User: A leucine on one helix of my target is touched by three nanobody side chains at once. The target is YhcF, a bacterial DNA-binding transcriptional regulator of the GntR family.

Target sequence: MEFRDSQAIYLQIADLVCENILLGKWKANDKILSIRDLAVELEVNPNTVMRSYEHLQGKGIIFQKRGIGYFASEDSTEKIVAVRRDEFLANELPVLFRNLYLLKIDIPELAKRFEVFKQHNFEELTH

Starting nanobody: DVQLVESGGGLVQAGGSLRVSCAASGRIFLRAVVGWFRQAPGKEREFVAAITWGFARTYYADSVKGRFTISRDSAKNTVYLQMNSLKPEDTAVYYCAADNGRSVYDPSAAEGYHYWGQGTQVTVSS

Structure prediction before any mutation:
């Protein structure tokens, strides 16, 4: 049995880094936060951030310039979107659709809730 | 599971300051959202403030913006609400709430929170 709420911390950090890339906080070839600085910001162990960066580097999402730091890869957005769309469509969408059908939540209602989500979680971040 | 215990409530005069705390037990995910809600006698529970655990992104009800500050301390597994320039209208039981780690679509909506504390009374006298 696998629990989604038991995801390892280094994978949670990796997800947050990918989110910053998708949101455009770090663009292609931008230097991203150092392991030390990210660990301070998230209040987590630097070794866990290091493991997260090794994971992302292995997937080609970030790369290291020796002695300088870590950078978002040129194709990082495309790589992240491709993997995340496949995972979402395969693993999450069937559960979502089943629940929408069984609970009688129609698509117009879902669209309204999505606009609220965008407004509160992404568009308000600049304030 | 996460258990939430509020503390720090009390009686304070108008214009004063008070800090309430929400100590969490158990696992806190970086995408978790912890919120503060309040309920005055005979009124509906209303949103006060929320914070994301990872990057500490904050959200405030309009009625408290500029007066209240939410923060978190990962080492103590605790969220704080610093309440300044208190008014009699701020009198309420203050409740801490957290989601199950998958975040919430609307931080101001109580329905998105899975765990709730028992509340701490804040009373602001004139």
């Amino acid at each position: 049995m696998e629990f989604r709420d038991s995801q390892a911390i280094y994978l949670q950090i990796a997800d947050l880094v990918c989110e910053n890339i998708l949101l455009g906080k770090w663009k292609a070839n931008d230097k991203i936060l150092s392991i030390r600085d990210l660990a301070v910001e998230l209040e987590v162990n630097p070794n866990t951030v290091m493991r997260s960066y090794e994971h992302l580097q292995g997937k080609g999402i970030i790369f290291q310039k020796r002695g300088i730091g870590y950078f978002a890869s040129e194709d990082s957005t495309e790589k992240i979107v491709a993997v995340r769309r496949d995972e979402f469509l395969a693993n999450e969408l069937p559960v979502l659709f089943r629940n929408l059908y069984l609970l009688k939540i129609d698509i117009p209602e879902l669209a309204k809730r999505f606009e609220v989500f965008k407004q509160h979680n992404f568009e308000e971040l600049t304030h | 599971d996460v258990q939430l215990v509020e503390s720090g409530g009390g009686l304070v005069q108008a214009g004063g300051s008070l800090r309430v705390s929400c100590a969490a037990s158990g696992r806190i995910f970086l995408r978790a959202v912890v919120g503060w809600f309040r309920q005055a006698p005979g009124k509906e529970r209303e949103f006060v403030a929320a914070i994301t655990w990872g990057f500490a992104r904050t959200y405030y009800a309009d009625s408290v913006k500029g007066r209240f500050t939410i923060s978190r301390d990962s080492a103590k597994n605790t969220v704080y609400l610093q309440m300044n320039s208190l008014k009699p209208e701020d009198t309420a039981v203050y409740y801490c709430a957290a989601d199950n780690g998958r975040s919430v679509y609307d931080p101001s909506a109580a329905e998105g929170y899975h765990y709730w504390g028992q509340g701490t009374q804040v009373t602001v006298s004139s």

What surrounds that leucine?

Model: Target L16 meets binder L30 and R31 from CDR1 and F55 from CDR2, numbering sequentially along each chain rather than by an antibody scheme. CDR3 lies against the target helix spanning R113 to N121, while framework R72 and S74 engage target E43. Every structure and every effect on binding discussed here comes from computation, not experiment.

User: Is the variant with R to N at binder position 31 worse at binding than the starting design?

Model: Yes, it is predicted to be far worse. Binder R31 lies against target L16 and forms a salt bridge with target E19. With asparagine, no reliable complex emerges, plausibly because it lacks both the reach and the charge. The starting design remains the running best.

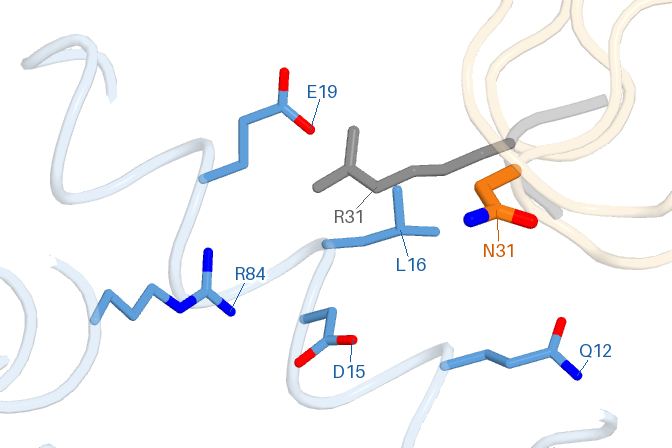
R to N at position 31 near target L16 and E19, with the old side chain gray, the new one orange and target residues blue. These views use one predicted model apiece and draw its polar contacts as dashes; a bond that most other predictions lack is treated as absent in the text.

User: Would you expect Y to Q at position 105 to destabilise the complex?

Model: Yes, it is likely to be greatly destabilised. This CDR3 tyrosine covers target R113, V116 and F117, with hydrogen bonds to R113 and, through its backbone, N121. Glutamine makes only a hydrogen bond to the target R113 backbone, suggesting that the lost nonpolar contact matters.

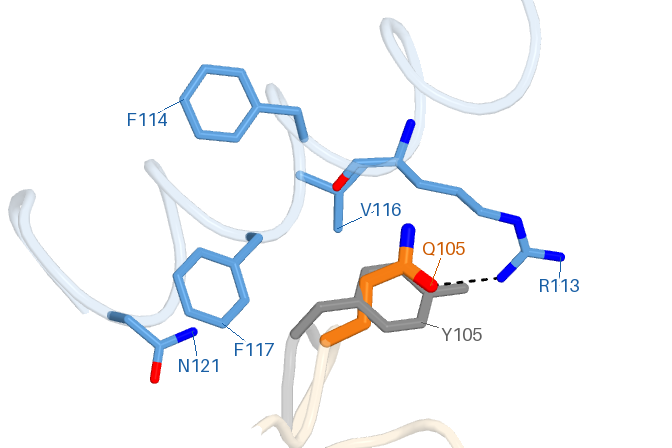
Y to Q at position 105 beside target R113, V116 and F117.

User: Do I to L at position 28, N to D at position 100 and D to R at position 106 together make a better or worse binder?

Model: A worse binder, by prediction. Binder L28 gains contact with target F3, and D100 a salt bridge with target R4. In CDR3, R106 hydrogen-bonds to target H120 but gives up V116, while binder Y105 and E111 lose their polar links to target R113. The losses seem to outweigh the gains, though no single mutation can be blamed.

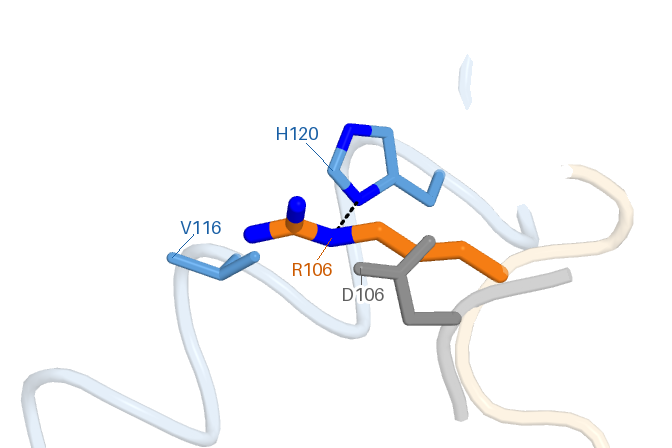
D to R at position 106 beside target V116 and H120.

User: Is the variant with Y to I at position 105 worse at binding than the running best?

Model: No, it is predicted to be better. Isoleucine keeps contact with target V116 and F117 while dropping the hydrogen bonds to R113 and N121, and binder F29 picks up target S6. Taken with the glutamine result, this suggests that hydrophobic contact matters more here than hydrogen bonding. This variant becomes the running best, so I105 is carried forward.

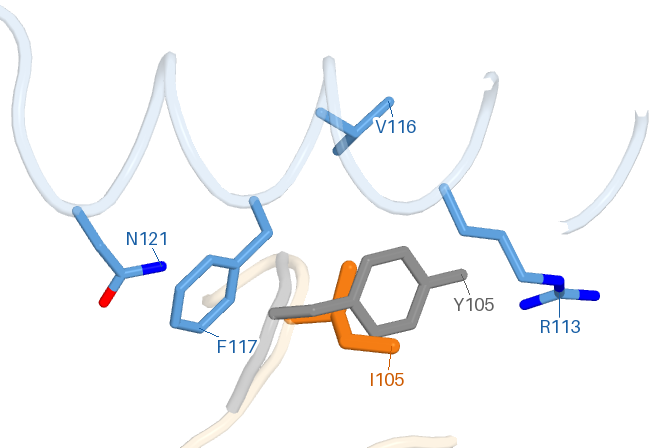
Y to I at position 105 beside target R113, V116, F117 and N121.

User: Would you expect G to K at position 54 to destabilise the complex?

Model: Yes, severe destabilisation is likely. This CDR2 glycine only grazes target E41 and L42, yet the lysine variant cannot be placed with confidence. There may be no room for a long side chain, or the loop may need glycine's flexibility.

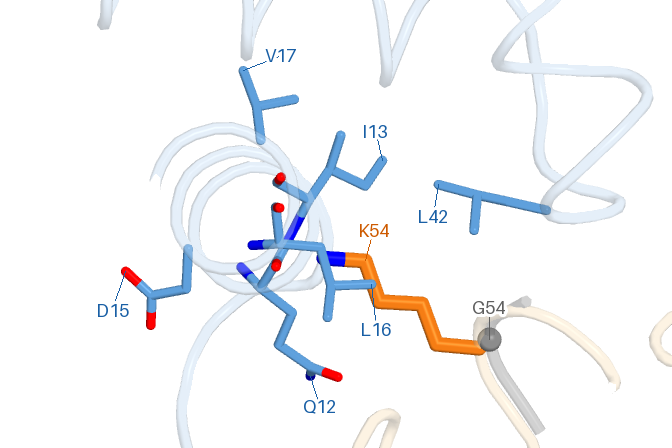
G to K at position 54, overlaid on the earlier pose near target L16 and L42.

User: Can you assess whether F to S at position 29 makes a better or worse binder?

Model: A worse one, as modelled. The CDR1 phenylalanine rests against target S6 and Q12, whereas serine hardly reaches Q12. Binder R31 also loses contact with target L16, so the ring may help seat the surrounding loop.

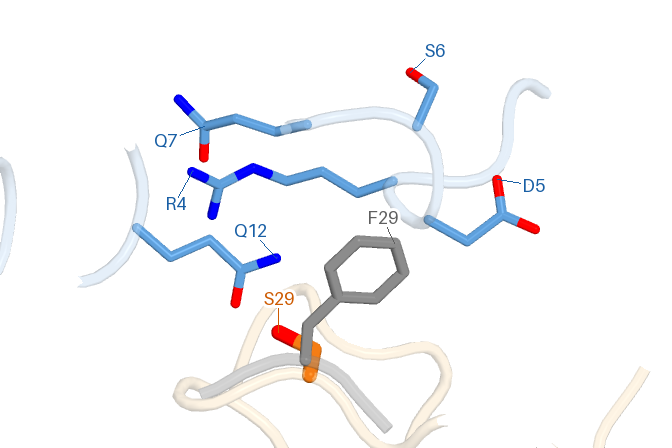
F to S at position 29 beside target S6 and Q12.

User: Does the variant with P to I at position 107 bind worse than the running best?

Model: Yes, it is predicted to be much worse. The CDR3 proline sits against target H120, while isoleucine only brushes H120, N121 and L125. The nanobody shifts, and its R57 loses hydrogen bonds to the target backbone at H120 and N121 and approaches the like-charged target K25. Proline's rigidity may hold this side of the interface in register.

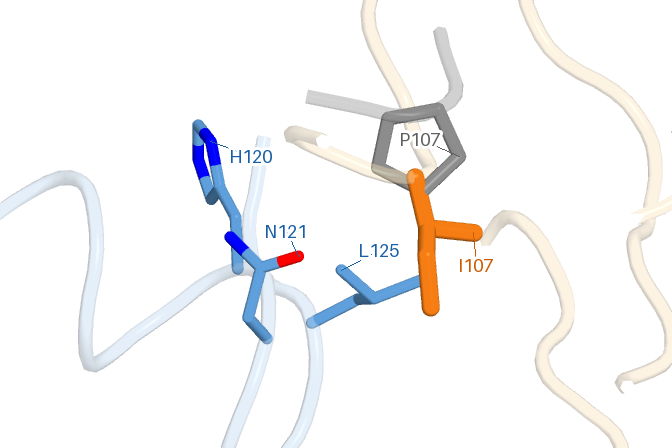
P to I at position 107 beside target H120, N121 and L125.

User: Would L to R at position 30 be expected to destabilise the complex?

Model: Yes, the expected loss of stability is large. Binder L30 nestles among target Q12, I13 and L16, and its backbone hydrogen-bonds to Q12. Arginine yields no dependable arrangement, probably because a long, charged side chain fits this largely nonpolar patch poorly.

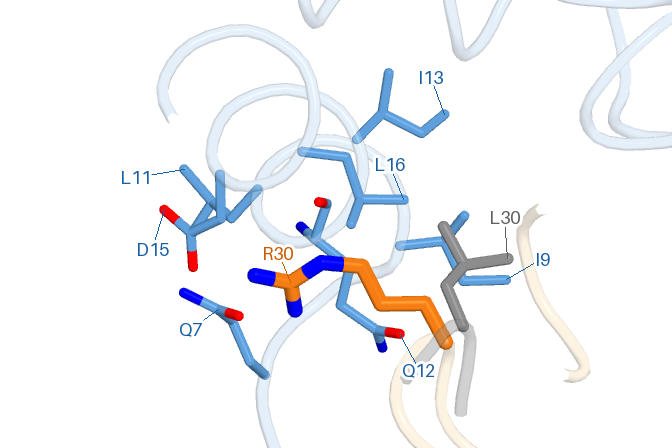
L to R at position 30, overlaid on the earlier pose near target Q12, I13 and L16.

User: Is the binder better or worse with R to F at position 27, R to E at position 31 and G to I at position 54?

Model: Far worse, by prediction, with no trustworthy complex. In the running best, binder R27 hydrogen-bonds to the target Q7 backbone, which a phenylalanine side chain cannot do. Binder E31 would face the like-charged target E19, and I54 adds bulk where glycine has none. Any of these could contribute.

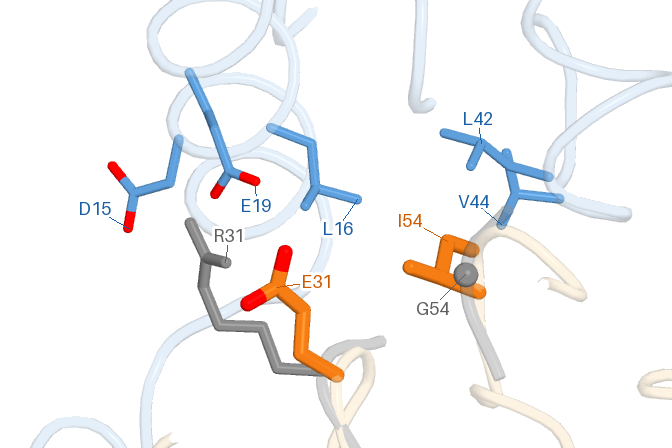
R to E at position 31 and G to I at position 54, overlaid on the earlier pose near target L16, E19 and L42.

User: Is the variant with R to Y at position 27, Y to W at position 59 and V to I at position 104 worse than the running best?

Model: Yes, its predicted binding is far worse. Binder position 27 trades its hydrogen bond to target Q7 for one to Q12. Binder W59 keeps the bond to the target H120 backbone but loses the packing there. Binder I104 retains its backbone bond to target N121, and I105 gains one. In CDR1, F29 loses target Q12 and R31 loses target L16. That loosening may explain the drop, but it cannot be traced to one mutation.

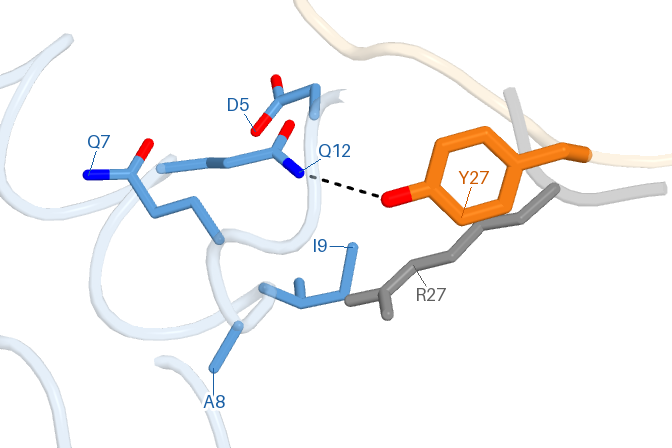
R to Y at position 27 beside target Q7 and Q12.

User: Would you expect R to A at position 27, L to N at position 30 and Y to F at position 59 to destabilise the complex?

Model: Yes, it is likely much less stable, and no clear binding mode appears. Alanine cannot make the side-chain bond to target Q7, asparagine brings polarity to target I13 and L16, and phenylalanine removes a hydroxyl near target H120. Their separate costs are unknown.

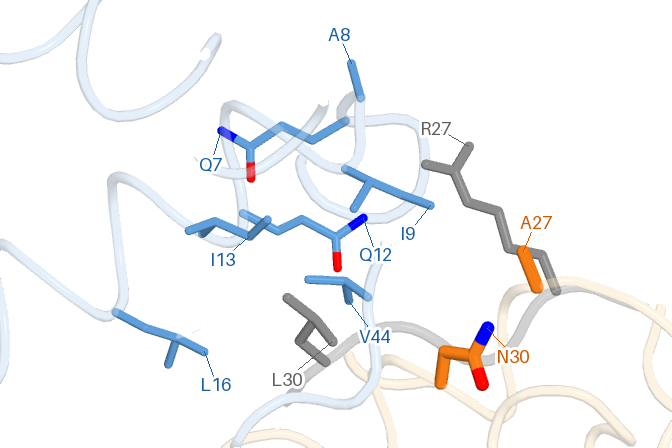
L to N at position 30 and R to A at position 27, overlaid on the earlier pose near target Q7, Q12, I13 and L16.

User: Does L to H at position 30 make a better or worse binder?

Model: A far worse binder is predicted. Leucine's fit against target Q12, I13 and L16 gives way to an uncertain placement. Histidine is shorter than arginine and usually neutral, so its polarity or flat shape may be enough to spoil the contact.

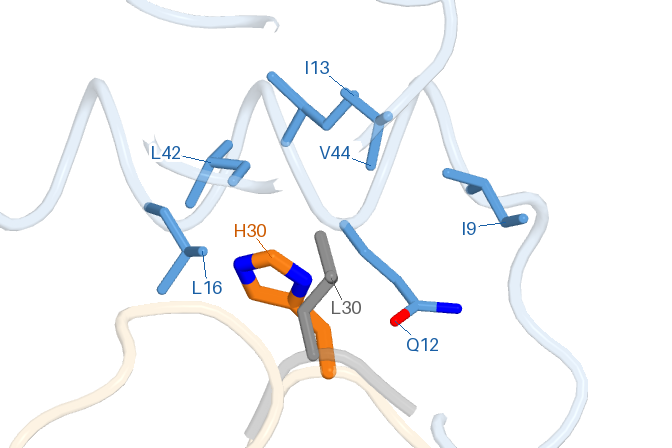
L to H at position 30, overlaid on the earlier pose near target Q12, I13 and L16.

User: Is the variant with L to I at position 30, R to K at position 57 and E to Q at position 111 worse than the running best?

Model: Yes, it is modelled as far worse, with no reliable complex despite the conservative chemistry. Isoleucine branches differently from the leucine that fits target I13 and L16. Lysine may not reproduce binder R57's hydrogen bonds to the target backbone at H120, N121 and E123. Binder E111 only skims target R113, making it a weaker suspect, though none is isolated.

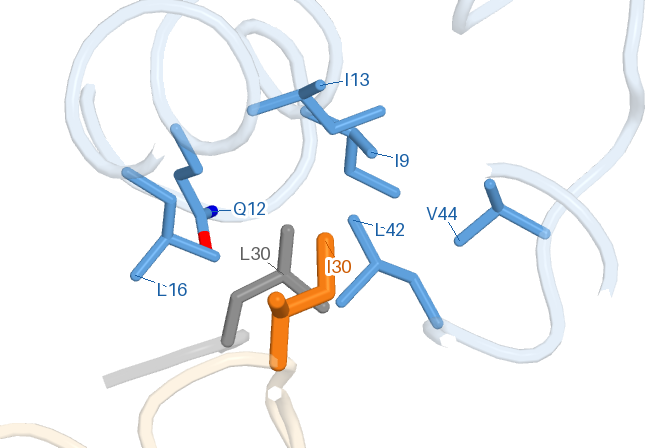
L to I at position 30 beside target Q12, I13 and L16.

User: Would you expect F to P at position 55 to destabilise the complex?

Model: Yes, a large destabilisation is predicted. This CDR2 ring spans target L16, L38, E41 and L42, and the proline variant finds no convincing position. Proline probably leaves that patch uncovered and may also distort the loop.

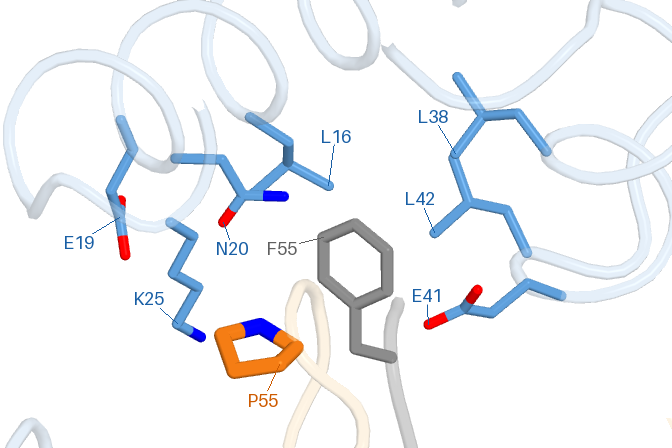
F to P at position 55, overlaid on the earlier pose near target L16, L38, E41 and L42.

User: Do L to R at position 30, N to D at position 100 and R to L at position 102 make a better or worse binder?

Model: A much worse one, by prediction, with no dependable structure. Binder positions 100 and 102 in CDR3 have no steady target contact in the running best. Arginine at position 30 is already damaging alone, so losing leucine's fit against target I13 and L16 could account for this.

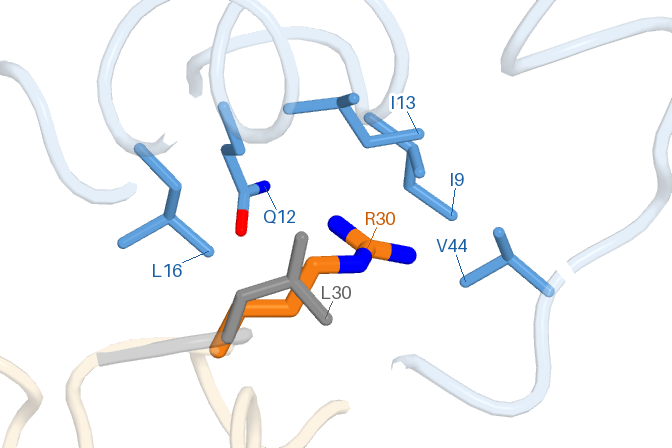
L to R at position 30, overlaid on the earlier pose near target I9, I13 and L16.

User: Is the variant with R to I at position 27, L to E at position 30 and Y to Q at position 59 worse than the running best?

Model: Yes, it is expected to bind far worse, and its placement is unresolved. It removes the arginine that bonds to target Q7 and the ring that lies on target H120. It also brings a negative charge toward target I13 and L16, a plausible cause that this combination cannot establish.

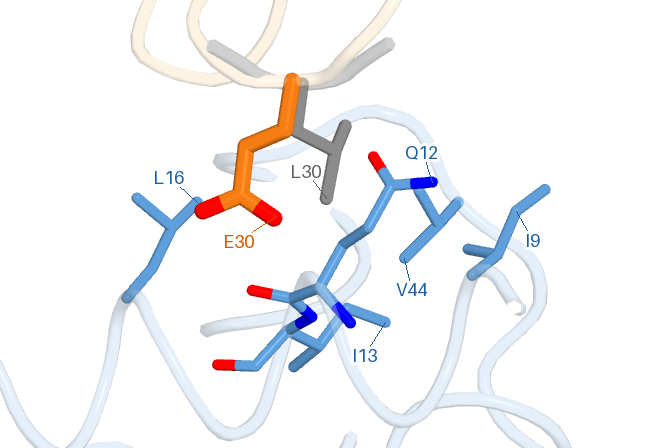
L to E at position 30, overlaid on the earlier pose near target Q12, I13 and L16.

User: Would you expect R to W at position 31, G to Y at position 54 and D to Q at position 106 to destabilise the complex?

Model: Yes, it is likely strongly destabilised, with no credible docking. Tryptophan cannot form the salt bridge to target E19, tyrosine may crowd the space near target L42, and glutamine may disturb aspartate's contacts with target V116 and H120. These effects cannot be separated.

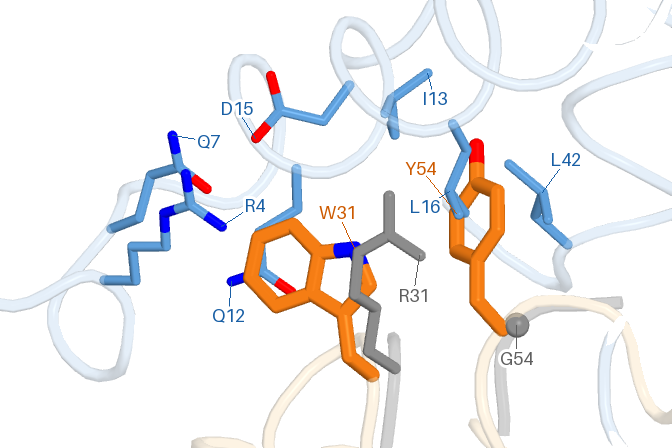
R to W at position 31 and G to Y at position 54, overlaid on the earlier pose near target D15, L16 and L42.

User: Do R to Q at position 27, F to Y at position 55 and R to Y at position 57 make a better or worse binder?

Model: A better binder is predicted, and it becomes the running best. Binder Y55 keeps target L16, E41 and L42, gives up L38 and adds a hydrogen bond to N20. Binder Y57 exchanges arginine's hydrogen bonds for packing along target L125, T126 and H127, and neighbouring T58 pairs backbone to backbone with target T126. Binder Q27 only grazes target Q7, I9 and Q12, F29 loses target S6, and D106 loses a hydrogen bond to target H120. The CDR2 gains plausibly outweigh these losses, but the credit belongs to the three mutations jointly.

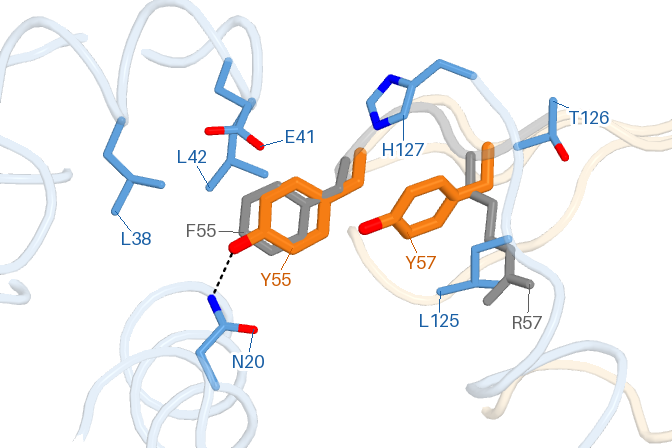
F to Y at position 55 and R to Y at position 57 beside target N20, L42, L125, T126 and H127.

User: Which design is best overall?

Model: That variant, which carries Q27, Y55, Y57 and I105. It is predicted to bind far better than the start, with a confidently modelled interface.

Final sequence: DVQLVESGGGLVQAGGSLRVSCAASGQIFLRAVVGWFRQAPGKEREFVAAITWGYAYTYYADSVKGRFTISRDSAKNTVYLQMNSLKPEDTAVYYCAADNGRSVIDPSAAEGYHYWGQGTQVTVSS

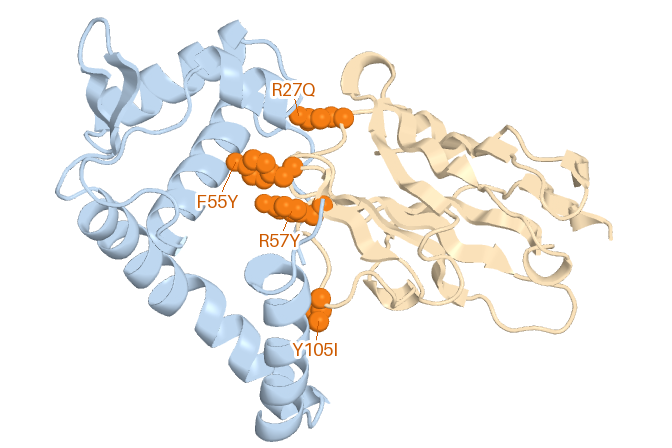
The whole final complex, with the target pale blue, the binder pale orange and side chains that differ from the start as orange spheres.

User: What does this target want from a binder?

Model: Around target L16, the predictions favor leucine at binder position 30, an aromatic ring at 29, arginine at 31 to pair with target E19, and glycine at 54. Binder position 55 suits an aromatic ring, with tyrosine also reaching target N20. Framework R72 and S74 keep their contacts with target E43, though no variant tests them.

Toward the target's C terminus, the predictions favor a hydrophobic side chain such as isoleucine at binder position 105, against target V116 and F117, and proline at 107, against target H120. Binder Y59 and D106 beside target H120, and Y57 along the target's tail, have support only from combined mutations.

They argue against polar or charged residues at binder position 30, losing the positive charge at 31, bulk at 54, serine at 29, proline at 55, glutamine at 105 and isoleucine at 107.